The target is a carrier domain-containing protein from Micromonospora, possibly a single domain of it. Its binding site is a partly hydrophobic helical surface bordered by loops and acidic residues.

Target sequence: MTGLPEPTGLHEPVAAILRDEVLAAVLPGLDVQPTANLFESGADSLALIRLVNRANRVFEVEVDAAAFFQQPTSDVLTRLVVDQLQGGTGPGAAQ

The binder is a 124-residue nanobody, numbered sequentially rather than by an antibody scheme.

Starting sequence: QVQLVESGGGMVQPGGSLRLSCAASGFTYRIFLMSWVRRAPGKGPEWVSTILSELGLTSYADSVKGRFTISRDNAKNTLYLQMNSLKPEDTALYYCTALPYEWIGGKREYLLYWGQGTQVTVSS

Folding the sequences together gives this model.
Amino acid sequence: MTGLPEPTGLHEPVAAILRDEVLAAVLPGLDVQPTANLFESGADSLALIRLVNRANRVFEVEVDAAAFFQQPTSDVLTRLVVDQLQGGTGPGAAQ
Amino acid sequence: QVQLVESGGGMVQPGGSLRLSCAASGFTYRIFLMSWVRRAPGKGPEWVSTILSELGLTSYADSVKGRFTISRDNAKNTLYLQMNSLKPEDTALYYCTALPYEWIGGKREYLLYWGQGTQVTVSS
Repeated sequence: MTGLPEPTGLHEPVAAILRDEVLAAVLPGLDVQPTANLFESGADSLALIRLVNRANRVFEVEVDAAAFFQQPTSDVLTRLVVDQLQGGTGPGAAQ
Repeated sequence: QVQLVESGGGMVQPGGSLRLSCAASGFTYRIFLMSWVRRAPGKGPEWVSTILSELGLTSYADSVKGRFTISRDNAKNTLYLQMNSLKPEDTALYYCTALPYEWIGGKREYLLYWGQGTQVTVSS
């Protein structure tokens, strides 16, 4: 039976790019679960800012850094990116 | 009309190779990303690989790293998945997905499109 649609949308593709092209670039060698708090895993505030900046550059979005810092996990960063991609109107429409 | 059409599936023995293709047509705007997702019998969907079309950045699920290669021919607007060293656990229906830059009502919209899938069966 092949008629079931894909339920997940953008989360998995975005999570994979964040892991391989954002987390790996900013925090090389840190291999943590998507729910792990990055502060508790050894990242400092500068690293978290670099993660947001790189995610914004890679995905052409403007993630709210304050929202990420409240629970700094890769799952949260993924959700924030996906929300902007699905929410539609980037200020960068002129790119 | 937007279409994604997968092809290249089939039956192979363990250790064999297949190359899947996904032809994209009808997109007015640039495609932002494309992915392969698979669904094995009795299991939910599993993401396999993604490519960001403009940057060329790629990523893979751990279960296929080193064995599968995603690529895209921008001139043909076609996505590929080269699958080597195939295992019985790779048996699944493989779907192509695409996220274009789409303008609706003067705003950019991300709409995720799906193909109907191509069957890959790895068995002796």

At the start, binder W47 and CDR2 cover the target helix around P13, A16 and I17. Binder F32, in CDR1, rests on target F59 and L85, while CDR3 reaches target L10, E60 and L85. Nothing here is measured: structures and effects on binding are all computed predictions. Each mutant is made from the best design so far, called the working design.

## Y110S

Binder Y110, in CDR3, lies against target L85. Variant Y110S gives a predicted gain in affinity and becomes the working design. Serine only grazes L85, but binder R108 now packs there and binder R39 meets target P5. In this setting, removing the ring may let its neighbours settle closer.

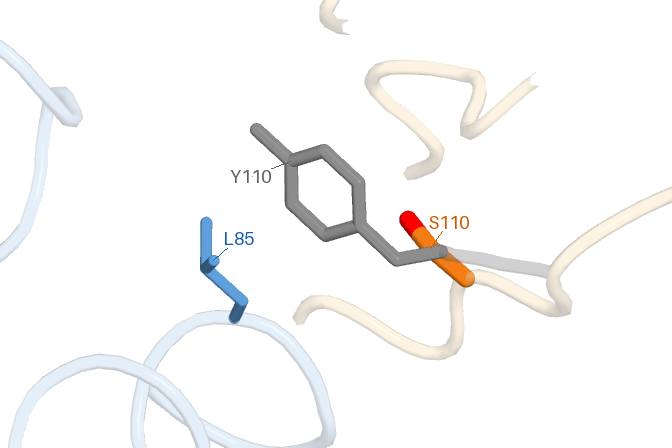
Y110S beside target L85, with the old side chain gray, the new one orange and target residues blue. Throughout, dashed lines are the polar contacts of just the one model drawn; the text follows the consensus of the predictions, so the two can differ.

## G106V

Binder G106, in CDR3, brushes target A93 and A94. The G106V complex is modelled as about as tight as the working design's, so glycine stays. Valine skims target Q86, and binder R39 leaves target P5. The position seems too peripheral to bury the extra carbons.

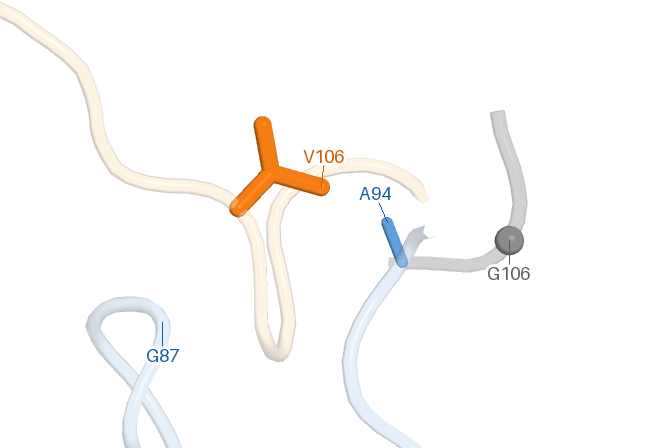
G106V with target G87 and A94, the old binder laid onto the new pose.

## W103Y

Binder W103, in CDR3, lies along target T89, G90 and G92. The W103Y variant's predicted affinity seems about the same as the working design's, and tryptophan remains. Tyrosine packs against G90 and hydrogen-bonds to its backbone, perhaps compensating for its smaller ring.

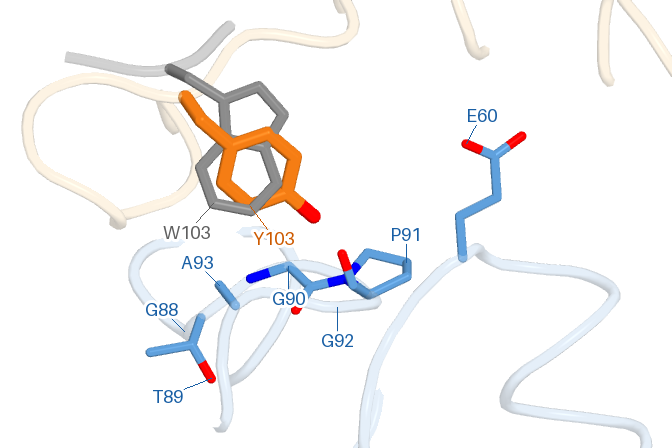
W103Y with target E60 and the loop from G88 to A93.

## R30L

Binder R30, in CDR1, forms a salt bridge with target E60. Variant R30L shows a predicted loss of affinity and is dropped. Leucine finds no lasting partner, although binder S110 gains a hydrogen bond to the target L85 backbone. Losing the charge pair is the likely cost.

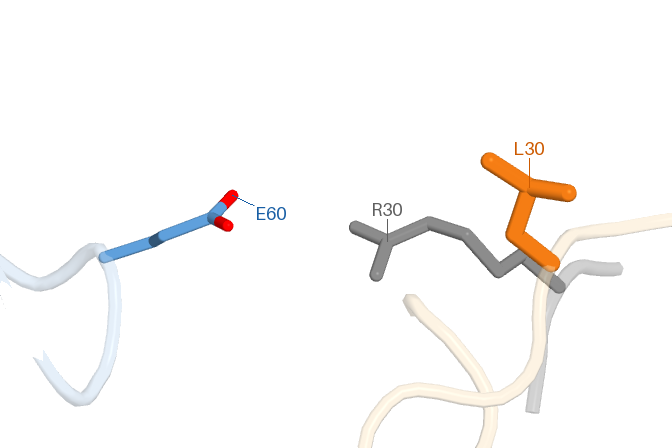
R30L beside target E60.

## L33M and L57I

Binder L33, in CDR1, has no consistent target contact, while L57, in CDR2, touches target E21 and V58. The double mutant is predicted to bind more tightly and becomes the working design.

M33 lightly reaches target L10, V14 and F59, and I57 keeps E21. Binder S110 gains a hydrogen bond to the target L85 backbone, while binder R39 and S59 lose contacts. Flexible methionine may suit this hydrophobic patch, but neither replacement can be credited alone.

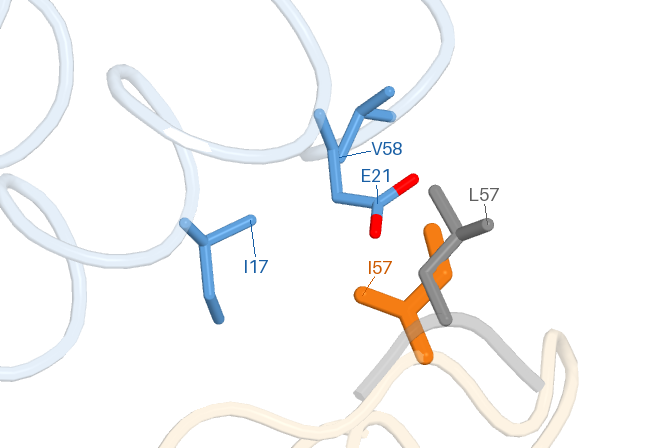
L57I among target I17, E21 and V58.

## R30N and M33Y

Binder R30 pairs with target E60, and M33 grazes target L10, V14 and F59. This mutant's predicted affinity appears far lower than the working design's, and it is discarded. N30 loses the salt bridge, Y33 presses on target L10 and P13, and the pose shifts, with binder T50 leaving P13. Lost charge and added bulk may both contribute.

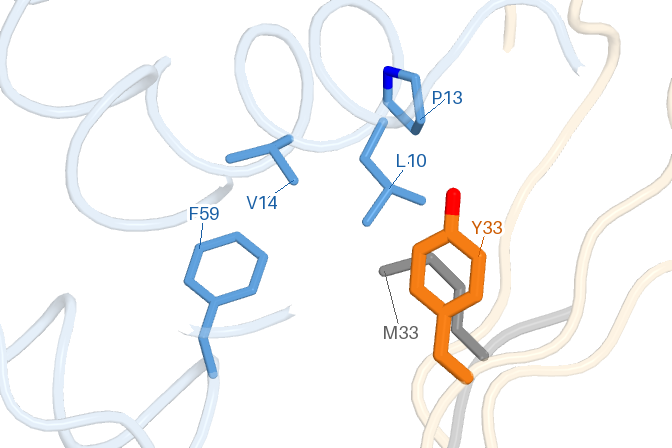
M33Y among target L10, P13, V14 and F59.

## I57K and S59I

In CDR2, binder I57 rests on target E21, and S59 skims target A16, I17 and D20. The variant shows a large predicted affinity loss and is not kept.

K57 forms a salt bridge with E21, and I59 packs where serine only skimmed. However, binder L55 leaves target V58, binder R108 loses its hydrogen bond to the target E60 backbone, and binder E54 approaches the like-charged E60. These costs plausibly outweigh the local gains.

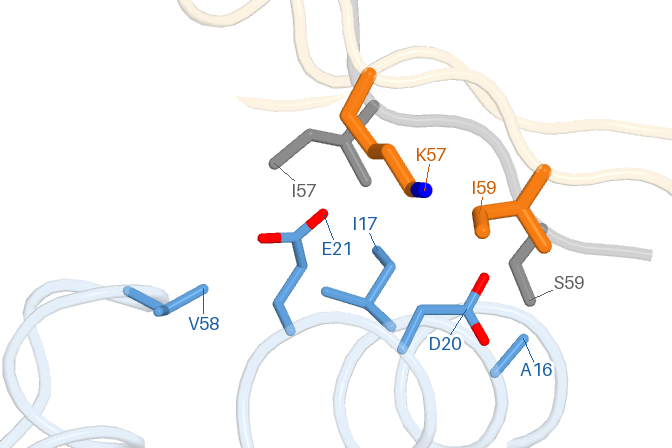
I57K and S59I with target A16, I17, D20, E21 and V58.

## L111I

Binder L111, in CDR3, makes no persistent target contact. The L111I complex is computed to be about as tight as the working design's, so leucine stays. Isoleucine is equally unengaged, which probably explains the parity, although binder W103 picks up target T89.

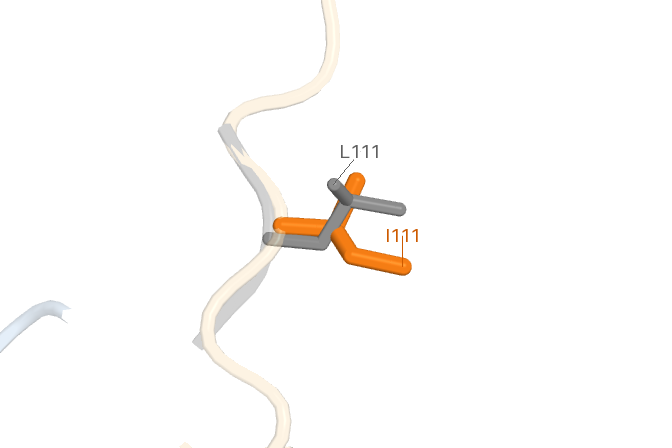
L111I, with no target residue near enough to draw.

## F32W and R108H

Binder F32 sits against target F59, E60 and L85, while binder R108 hydrogen-bonds to the E60 backbone and leans on L85. The mutant's predicted affinity looks much lower, leaving the working design unchanged. W32 keeps the same partners, but H108 only brushes target Q84, L85, G87 and G88. Histidine may be too short for the backbone bond, though tryptophan's bulk could also matter.

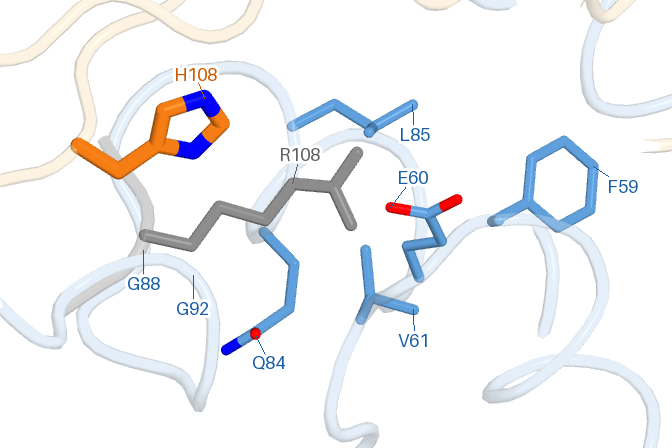
R108H with target residues including E60, Q84, L85 and G88.

## L52I and S110Y

Binder L52, in CDR2, touches target I17, and S110 hydrogen-bonds to the target L85 backbone. The variant brings a predicted gain in affinity, and both replacements enter the working design.

The pose shifts, and I52 now sits on target V58 and F59. The restored Y110 packs against target V61, Q84 and L85, hydrogen-bonds to the E60 backbone and pairs backbone to backbone with G88. Binder Y101 and R108 add contacts with E60 and binder T50 meets I17, while binder L99 leaves target L10. Since removing this tyrosine helped earlier, its value probably depends on the surrounding residues and pose.

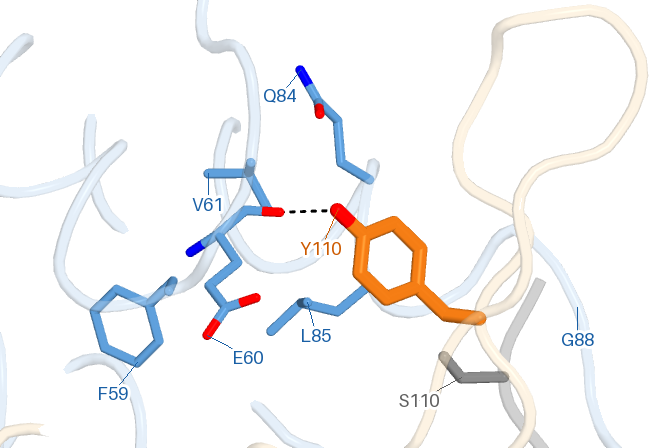
S110Y with target F59, E60, V61, Q84, L85 and G88.

## R108K and Y113V

Binder R108 now lies against target E60, bonds to its backbone and forms a salt bridge with target E62. Binder Y113, also in CDR3, grazes target A93. The mutant complex is predicted to be far less tight and is set aside.

K108 retains only the backbone bond, and V113 has no stable contact. Binder M33, I52 and Y101 lose packing against target F59, V58 and E60, respectively. This wider loosening may explain the loss, but this mutant alone cannot separate the replacements.

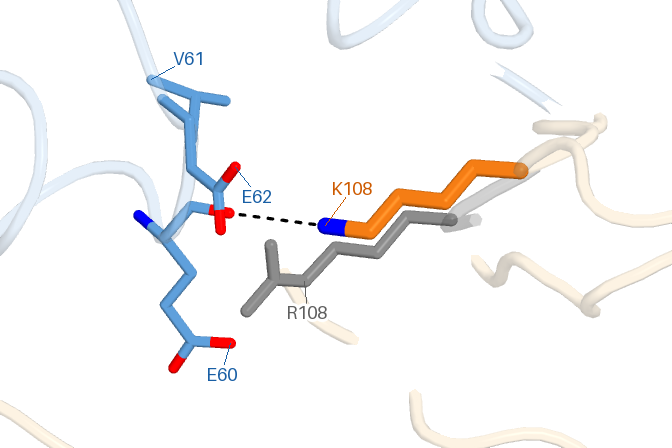
R108K beside target E60, V61 and E62.

## L55S and L111I

Binder L55, in CDR2, covers target V58, and L111 now rests on target T89 and G90. Predicted affinity appears far below the working design's, so both leucines stay. Neither new residue holds a contact, and binder M33, T50 and I52 lose packing too. Serine probably leaves V58 exposed, and L111I, neutral earlier, has contacts to lose in this pose.

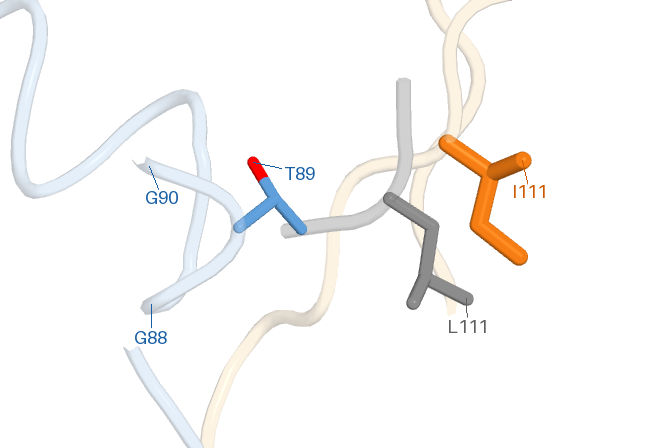
L111I beside target G88, T89 and G90.

## L55W and Y113E

Binder L55 lies on target V58, and Y113 just reaches target A93. The variant suffers a large predicted loss of affinity and is rejected. W55 sits on target R57 instead, and E113 finds no partner. Binder M33 and I52 lose packing, and binder Y101 loses its hydrogen bond to target E60. Tryptophan may be too large for leucine's place, and glutamate may suit an acidic target poorly.

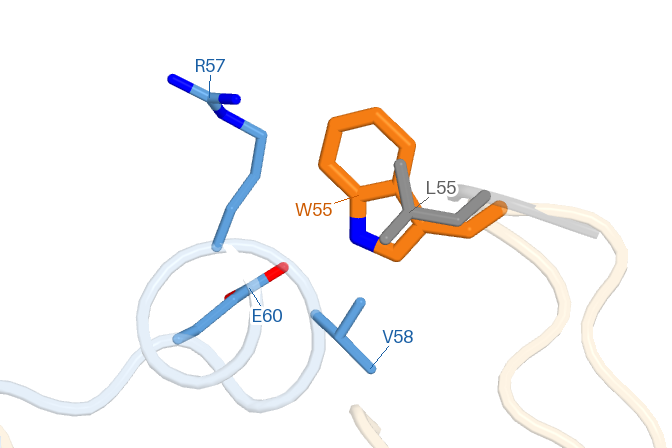
L55W with target R57, V58 and E60.

## L55S and L112D

Binder L55 contacts target V58, while L112, in CDR3, skims target T89, G90 and A93. The mutant is modelled as binding much less tightly, and the working design stands. Both polar replacements disengage, and binder R30, M33 and T50 lose contacts. New salt bridges, from binder K65 to target D20 and binder R108 to target E60, apparently cannot compensate.

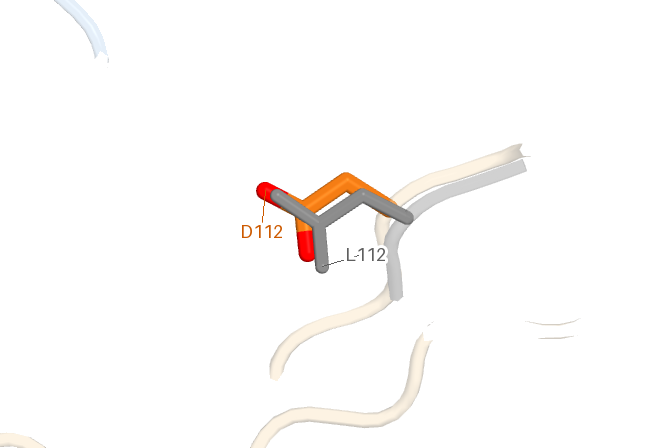
L112D, the old binder laid onto the new pose, with no target residue near enough to draw.

## S59W and R108Y

Binder S59 touches target I17, and R108 engages target E60 and E62. The variant's computed affinity comes out far lower, and it is dropped. Its pose is too uncertain for contacts to explain the result, though bulky rings could crowd the interface.

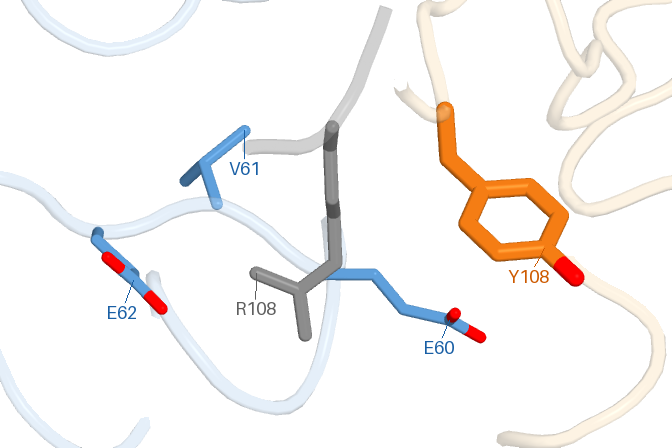
R108Y laid onto the earlier design's pose, with target E60, V61 and E62.

## M33D and Y101W

Binder M33 rests on target F59, while Y101, in CDR3, packs against and hydrogen-bonds to target E60. The variant gives a large predicted affinity loss and is discarded. No reliable pose emerges, so reasons are tentative: aspartate would put charge in a hydrophobic patch, and tryptophan lacks tyrosine's hydroxyl.

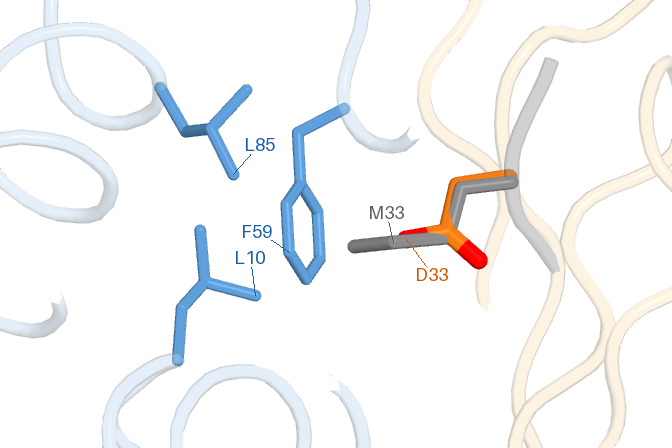
M33D laid onto the earlier design's pose, with target L10, F59 and L85.

## F32K and R108H

Binder F32 lies against target F59 and E60, and R108 holds target E60 and E62. The mutant complex is expected to be far weaker than the working design's and is not kept. K32 hydrogen-bonds to the F59 backbone and still touches E60, but H108 loses steady contact. The pose shifts, and binder Y110 lets go of target E60 and Q84. Losing either the phenyl ring or arginine's reach could be responsible.

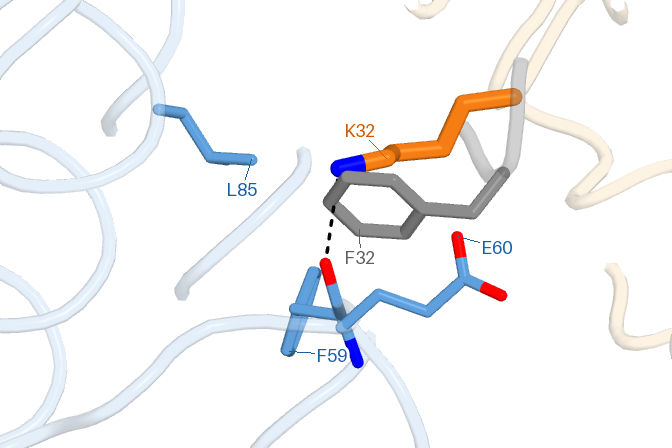
F32K with target F59, E60 and L85.

## R108K

Binder R108, with its packing and backbone bond at target E60 and its salt bridge to target E62, is replaced alone. The R108K variant's predicted affinity is seemingly about the same, and arginine stays. Lysine keeps just the backbone bond, so the salt bridge looks dispensable. The earlier loss with R108K and Y113V therefore points to Y113V, alone or in combination, although tyrosine's faint contact does not explain why.

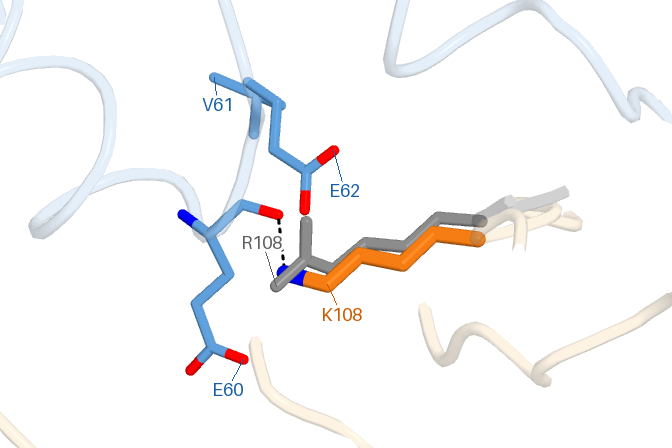
R108K with target E60, V61 and E62.

## L99I and R108N

Binder L99, in CDR3, leans on target L85, and R108 spans target E60 and E62. The variant shows a large predicted loss of affinity, and the working design stands. It cannot be placed with confidence, so contacts offer no explanation. Asparagine may fall short of the E60 backbone, or isoleucine's branching may disturb the loop.

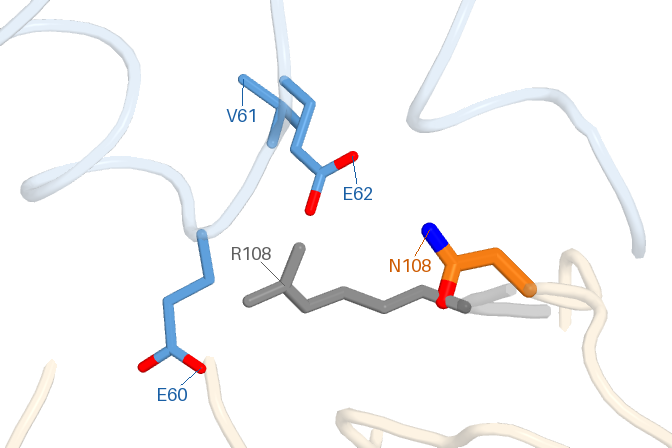
R108N laid onto the earlier design's pose, with target E60, V61 and E62.

## What the target wants

Best design overall: QVQLVESGGGMVQPGGSLRLSCAASGFTYRIFMMSWVRRAPGKGPEWVSTIISELGITSYADSVKGRFTISRDNAKNTLYLQMNSLKPEDTALYYCTALPYEWIGGKREYLLYWGQGTQVTVSS

It carries L33M, L52I and L57I, with position 110 back to tyrosine. It is predicted to bind far better than the starting design, through a confidently modelled interface.

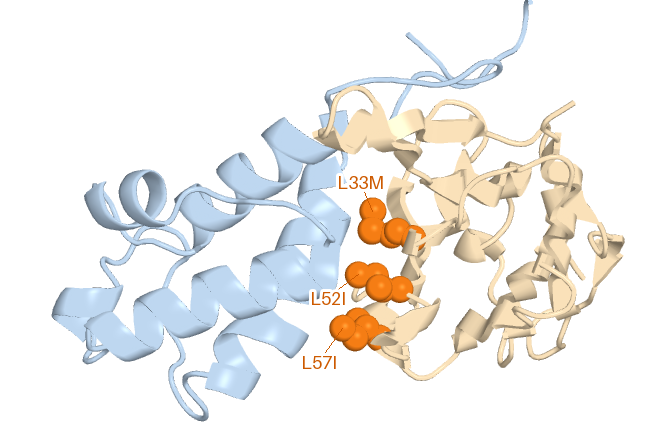
The final complex, target pale blue and binder pale orange, with side chains that differ from the start as orange spheres.

The predictions favor moderately sized hydrophobic side chains over target I17, V58 and F59, supplied by binder F32, M33, I52, L55 and I57. Around target E60 they favor a positive charge at binder 30, hydrogen-bonding tyrosines at 101 and, in the final pose, 110, and a long basic residue at 108 that reaches the backbone. Binder W47 covers the helix at target P13, while binder L99 and Y110 cover target L85. Binder Y113 seems worth keeping despite its slight contact.

The predictions disfavor removing the charge at binder 30, shortening 108, and placing polar or much larger side chains at 32, 33 or 55, though most of that evidence comes from paired replacements. They also disfavor new salt bridges that come at the expense of packing on target V58 and F59.